The site on this target, a cellobiose dehydrogenase cytochrome domain-containing protein, posed a problem of mixed chemistry. Its strands and loops set greasy side chains among aspartates and polar backbone groups, and covering the former risks stripping water from the latter. All structures and binding effects described here were computed, not measured.

Target sequence: MMKYIVSLSAFASTALAAVTAIPSFTLQAVAPGQPFDGMPLTLNGPLAGLGHEGSTVRFYATGNDDNAYAWSLHGFPIGIIDTPAVLVGNAAFNLAFLSLPEQTGKQYGENLMMDNWTFTTGRPSIKIAPGAGKFLSYNFEQRWFAFPAQEQGKWNVMWWDGSCCVTANGIPLKLKLVESNARADS

The starting minibinder, 67 residues long and the first lead: MKIPTKNALIGIFLIDKETGTASGLIIYENKKGRLKHKKYTMPADSPDAKELKEALKKAKNFKEIIV

Computed backbone of the complex, before any changes:
């Protein structure tokens, strides 16, 4: 029934994903001693962060034809067709899920990066497929920082390119892949 | 236009009536079993849009969205 309805609803997109057995993941913050340690990443609009009241970040991965080490990430729900994970900003980059990244990403910064997602087990390795317990990186770099958001108890998760002069309120963290149930909102 | 229909798992075809565009997403496994995707955009009234829709329908799970 719902797969035949012209709809922008997240429920219809979730139902399609639940029928198809494609491995999917959420992200868990790893930052021992920090208040957000162990929290799942959640959305504030299209932006991934910690403590926000939006949907839990959930995605699946596809391989890049031009780079055997690189992956593209696709967010849930499957909305208008595809919701790629991107890094968008200038020196500090928001982790975002944008269905039209080249059109809507400019509000967050001049630079847009996508399709070079990589994974690690915490040991040096560059040829790792996505999987539970692995850590998310971009272009082989785990440069994740949590910055306090305006609301207490909430943080924005950003990727820092290592350049100087970024405000030093960032708390480093790792983003661990956790296997998601494709049929459930658990 | 190459549309990988062999071992296609998900096919999504979207028509945007306001802009007159057709869009496609196909998710498939390549010969090595690695999950891959391709995206397409074209005028909705083009012959290529009809070809795209028919190819996406070959996926195990097909969805059409009209907005």
């Amino acid at each position: 029934m719902m797969k035949y309805i012209v709809s922008l609803s997240a429920f219809a997109s979730t139902a399609l994903a639940a029928v198809t057995a494609i491995p999917s993941f959420t992200l868990q913050a790893v930052a021992p001693g920090q208040p957000f340690d162990g929290m799942p990443l959640t959305l504030n609009g299209p932006l991934a962060g910690l403590g926000h009241e939006g949907s839990t970040v959930r995605f699946y991965a596809t391989g890049n034809d031009d780079n055997a080490y690189a992956w593209s990430l696709h967010g849930f729900p499957i909305g208008i067709i595809d919701t790629p994970a991107v890094l968008v900003g200038n020196a500090a980059f928001n982790l975002a899920f944008l269905s039209l990244p080249e059109q809507t990403g400019k509000q967050y910064g001049e630079n847009l990066m996508m399709d070079n997602w990589t994974f690690t087990t915490g040991r040096p390795s560059i040829k790792i497929a996505p999987g539970a317990g692995k850590f998310l990186s971009y272009n082989f770099e785990q440069r994740w920082f949590a910055f306090p958001a305006q609301e207490q108890g909430k943080w924005n998760v950003m990727w820092w390119d290592g350049s100087c002069c970024v405000t030093a309120n960032g708390i480093p963290l790792k983003l661990k892949l956790v296997e998601s149930n494709a049929r459930a909102d658990s | 236009m190459k549309i990988p229909t062999k071992n296609a798992l998900i096919g999504i075809f979207l028509i945007d009536k306001e802009t007159g565009t057709a869009s496609g997403l196909i998710i498939y496994e390549n010969k090595k079993g690695r999950l891959k995707h391709k995206k397409y955009t074209m005028p909705a009234d083009s012959p290529d849009a009809k070809e795209l829709k028919e190819a996406l329908k070959k996926a195990k799970n097909f969805k059409e969205i009209i907005v």

## Variant 1: positions 23, 35, 63 and 66

The interaction between the target and the Ser23→Thr + Leu35→His + Lys63→Leu + Ile66→Phe variant was predicted to suffer badly. Leu35, on the binder's third strand, had rested against target Thr62 and paired its backbone with target Gly63. No reliable binding mode remained. A polar ring may suit that spot poorly, but the swaps could not be separated.

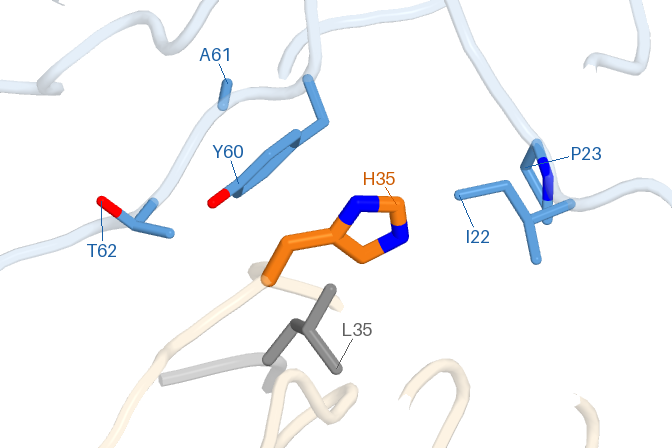
Leu35→His, with the old side chain gray, the new one orange, and target residues including Ile22 and Thr62 blue. Only one of the repeated predictions is pictured each time, with dashes for its possible hydrogen bonds; the description keeps to bonds found in a majority of the models.

## Variant 2: positions 12, 28, 35 and 37

After Ile12→Val + Tyr28→Pro + Leu35→Phe + His37→Arg, the modelled interface was plausibly far less stable. Binder Ile12 had touched target Leu16 and Ile81, and binder His37 had hydrogen-bonded to target Thr62. The variant could not be placed confidently. Proline might have disrupted the second strand, or phenylalanine crowded the backbone pairing.

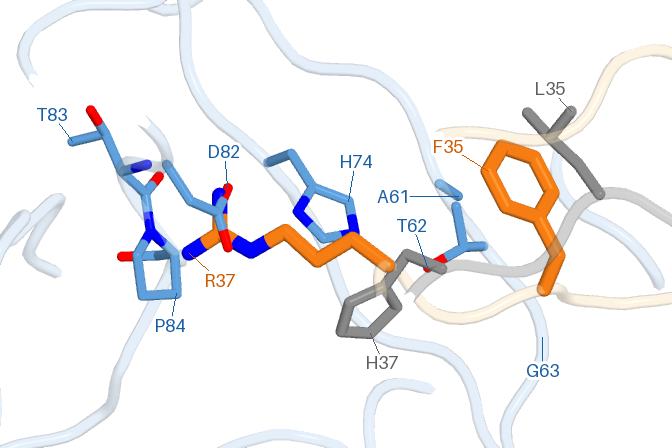
Leu35→Phe + His37→Arg, overlaid on the earlier pose beside target Thr62, Gly63 and His74.

## Variant 3: positions 25 and 66

Grafting Leu25→Asn + Ile66→Ser onto the current lead loosened its predicted grip. Second-strand Leu25 had leaned on target Ile81 and Asp82, whereas binder Ile66 had no lasting target contact. No convincing complex emerged, perhaps because the polar replacements cost packing at the interface or within the binder.

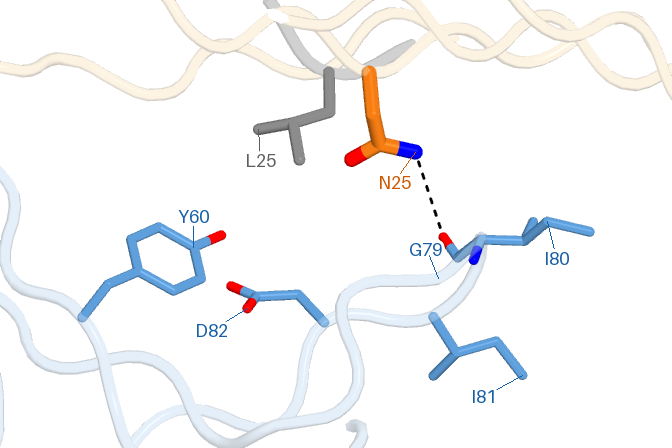
Leu25→Asn near target Ile80, Ile81 and Asp82.

## Variant 4: positions 25 and 27

With Leu25→Phe + Ile27→Phe, the computed association seemed to deteriorate. These second-strand neighbours had covered target Ile81, Asp82 and Tyr60, and the binder's placement now became uncertain. Two rigid rings may have been too bulky side by side.

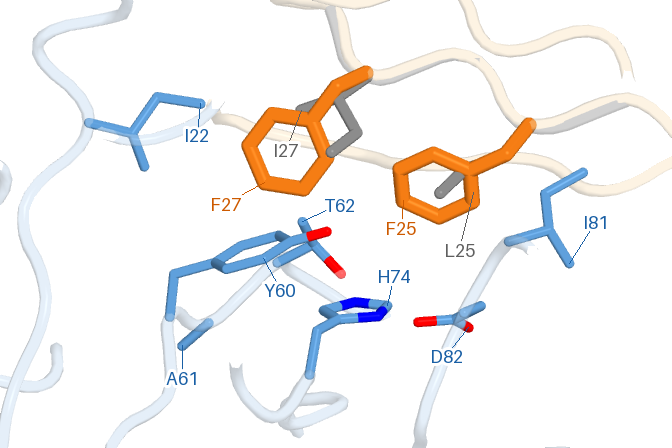
Leu25→Phe + Ile27→Phe, overlaid on the earlier pose near target Tyr60, Ile81 and Asp82.

## Variant 5: position 27

Given Ile27→Leu, predicted affinity probably increased. Leucine kept the contact with target Tyr60 and added target Ile78, while binder Ile10 gained target Ala184. Moving the branch one carbon outward presumably fitted this nonpolar patch better. This became the current lead.

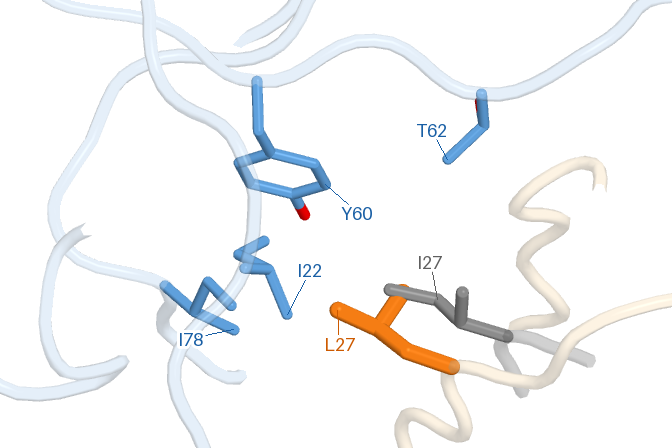
Ile27→Leu beside target Tyr60 and Ile78.

## Variant 6: position 27 again

The Leu27→Ala variant's interaction with the target was expected to suffer severely. Where leucine had bridged target Tyr60 and Ile78, a methyl group was probably too short, and no dependable arrangement was found. Leu27 stayed.

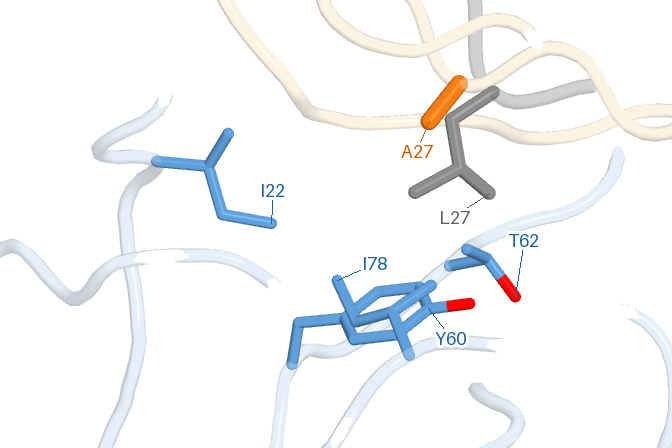
Leu27→Ala beside target Tyr60 and Ile78.

## Variant 7: positions 32, 37, 60 and 61

After Lys32→Val + His37→Pro + Lys60→Ile + Asn61→Glu, the modelled interface was plausibly more stable. Third-strand Pro37 still met target Thr62, but lacked histidine's hydrogen bond and its contact with target His74. Binder Lys36 traded packing against target Gly63 for a hydrogen bond to that backbone. In the binder's loops, Val32 made no steady contact and Ile60 only grazed target Ala21, as did fourth-strand Glu61. These contacts did not clearly explain the gain. All four swaps were carried forward.

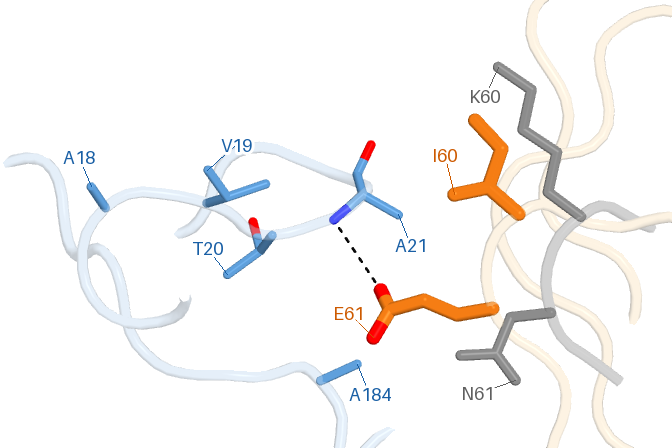
Asn61→Glu + Lys60→Ile near target Thr20, Ala21 and Ala184.

## Variant 8: position 61

Introducing Glu61→Val into the current lead loosened its computed grip. Glutamate had only brushed target Ala21 and Ala184, whereas valine settled against target Ala15 and Val19. However, binder Leu9 lost target Ile22, and binder Arg34 lost its hydrogen bond to the backbone of target Ala70. The new packing may have drawn the binder away from better contacts.

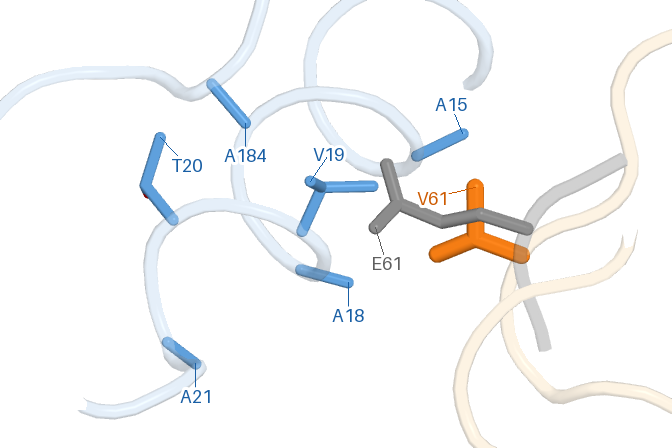
Glu61→Val near target Ala15, Val19 and Ala21.

## Variant 9: position 35

With Leu35→Tyr, the predicted association seemed to deteriorate sharply. Leucine had nestled against target Ile22 and Thr62 while its backbone bonded to target Gly63; tyrosine gave no well-defined complex. Its long, polar-tipped ring probably could not fit with the strands paired.

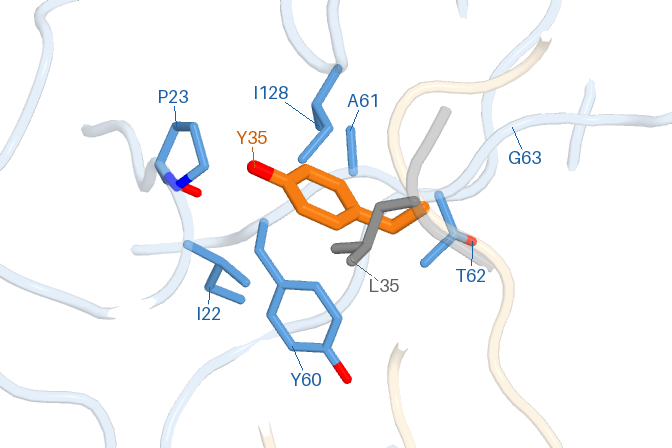
Leu35→Tyr, overlaid on the earlier pose beside target Ile22, Thr62 and Gly63.

## Variant 10: positions 14 and 18

Following Leu14→Glu + Glu18→Lys, computed affinity probably rose. First-strand Glu14 lay against target Ile80 as leucine had, something glutamate's methylenes can do while leaving its charge in water. Binder loop position 18 had no steady target contact before or after. Binder Ile60 gained packing with target Ala21, and binder Arg34 lost packing with target Ala68. The cause of the gain remained unclear, and both swaps joined the current lead.

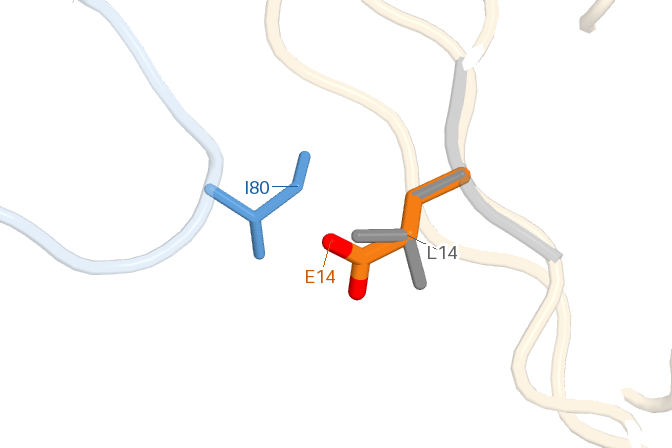
Leu14→Glu beside target Ile80, with the old binder overlaid on the new pose.

## Variant 11: positions 9, 14, 36 and 37

The interaction of the Leu9→Phe + Glu14→Ile + Lys36→Ile + Pro37→Gln variant was predicted to suffer greatly. The binder shifted and formed new hydrogen bonds, including one from Gln37 to target Tyr60. But Ile36 could not keep lysine's salt bridge to target Asp65, binder positions 9 and 35 lost target Ile22, and binder Leu27 lost target Ile78. The new bonds apparently did not repay those losses.

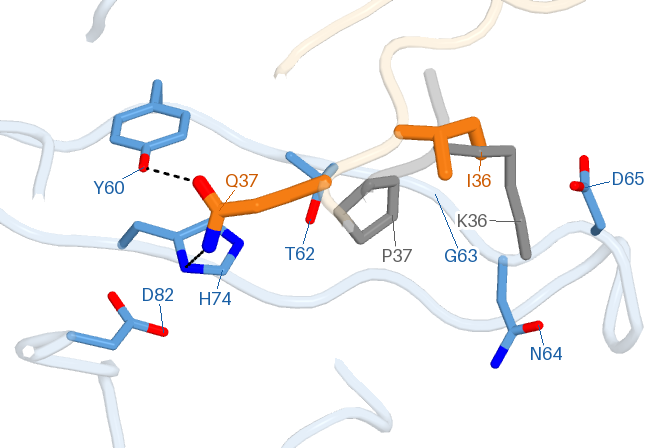
Pro37→Gln + Lys36→Ile near target Tyr60, Thr62 and Asp65.

## Variant 12: position 61 again

After the reversion Glu61→Asn, the modelled interface was plausibly less stable. In the current lead, Glu61 hydrogen-bonded to the backbone of target Ala21. The shorter asparagine merely skimmed target Val19 and Thr20, and binder Ile60 also let go of Ala21. Glutamate's reach and charge may help seat this region, although it had outperformed valine before that bond appeared.

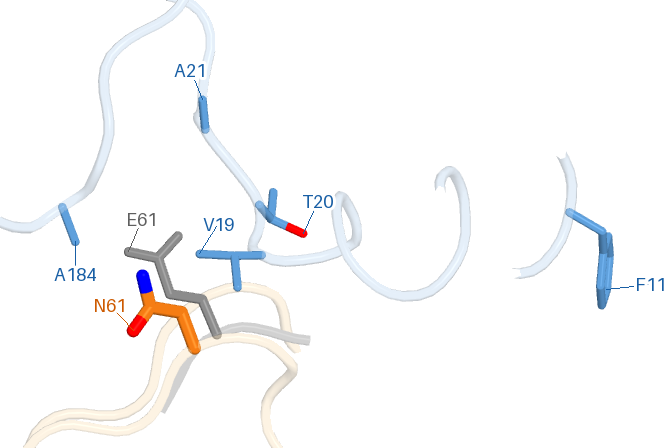
Glu61→Asn near target Val19, Thr20 and Ala21.

## Variant 13: position 12

Grafting Ile12→His onto the current lead greatly loosened its predicted grip. This first-strand position kept target Ile80 and added target Ile78, but binder Leu27, Leu35 and Ile60 lost target Ile78, Ile22 and Ala21, respectively. The polar ring may have displaced better nonpolar packing.

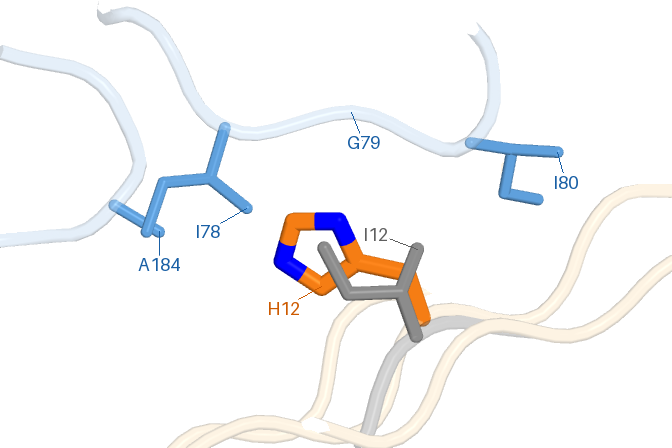
Ile12→His beside target Ile78, Gly79 and Ile80.

## Variant 14: positions 9, 25, 35 and 64

With Leu9→Pro + Leu25→Ile + Leu35→Gln + Glu64→Asp, the computed association seemed to deteriorate steeply. Binder Leu9 and Leu35 had both covered target Ile22, while the other two positions made little contact. No trustworthy placement survived. Losing that cover, or putting proline in the first strand, could have been responsible.

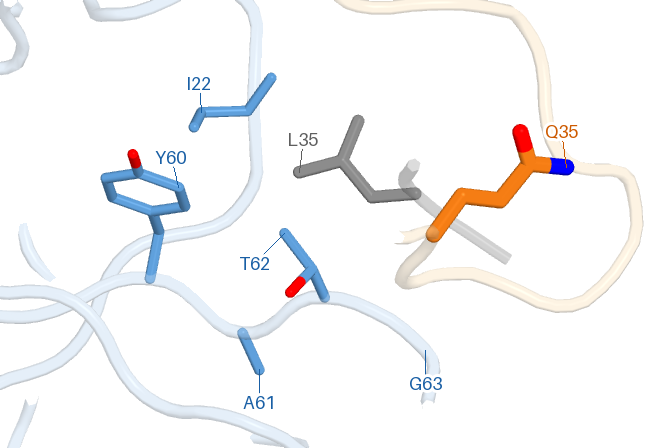
Leu35→Gln, overlaid on the earlier pose near target Ile22, Thr62 and Gly63.

## Variant 15: positions 10, 14, 23 and 27

Given Ile10→Tyr + Glu14→Lys + Ser23→Ala + Leu27→Ile, predicted affinity probably decreased. Binder Tyr10 kept target Ile22 and added Ile78 and Ala184, binder Ile27 kept target Tyr60 and Ile78 and added Ile22, and binder positions 14 and 23 stayed against target Ile80. The contacts did not explain the decline, though isoleucine at 27 had already fared worse than leucine.

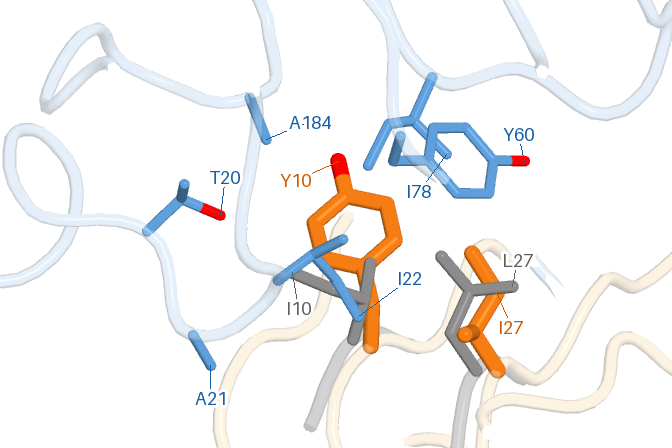
Ile10→Tyr + Leu27→Ile among target Ile22, Tyr60, Ile78 and Ala184.

## What the predictions favored

Variant 10 was the best design, predicted to bind far better than the start. It carried Leu14→Glu + Glu18→Lys + Ile27→Leu + Lys32→Val + His37→Pro + Lys60→Ile + Asn61→Glu.

Final sequence: MKIPTKNALIGIFEIDKKTGTASGLILYENKVGRLKPKKYTMPADSPDAKELKEALKKAIEFKEIIV

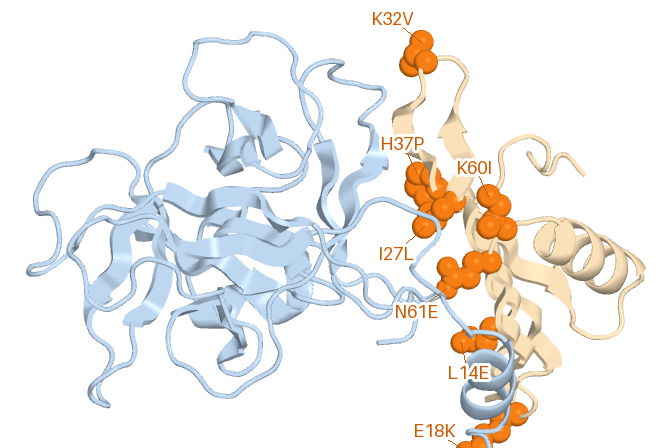
The final complex, with the target pale blue, the binder pale orange, and side chains that differ from the start as orange spheres.

The predictions favored medium-sized aliphatic side chains over the target's greasy patches. On the binder, these were Leu27 against target Tyr60 and Ile78, Ile12 against target Ile80, and Leu9, Ile10 and Leu35 around target Ile22. Single swaps supported the choices at 12, 27 and 35.

Polar links framed this packing. The backbone of binder Leu35 paired with target Gly63, while binder Arg34, Lys39 and Glu61 bonded to the target backbone at Ala68, Ile80 and Ala21, respectively. Binder Lys36 supplied a positive charge for target Asp65. Of those charged residues, only Glu61 was tested alone, and it was preferred to both valine and asparagine.

The predictions argued against alanine at binder position 27, tyrosine at 35 and histidine at 12, and more broadly against gaining contacts at the expense of the established packing on target Ile22 and Ile78.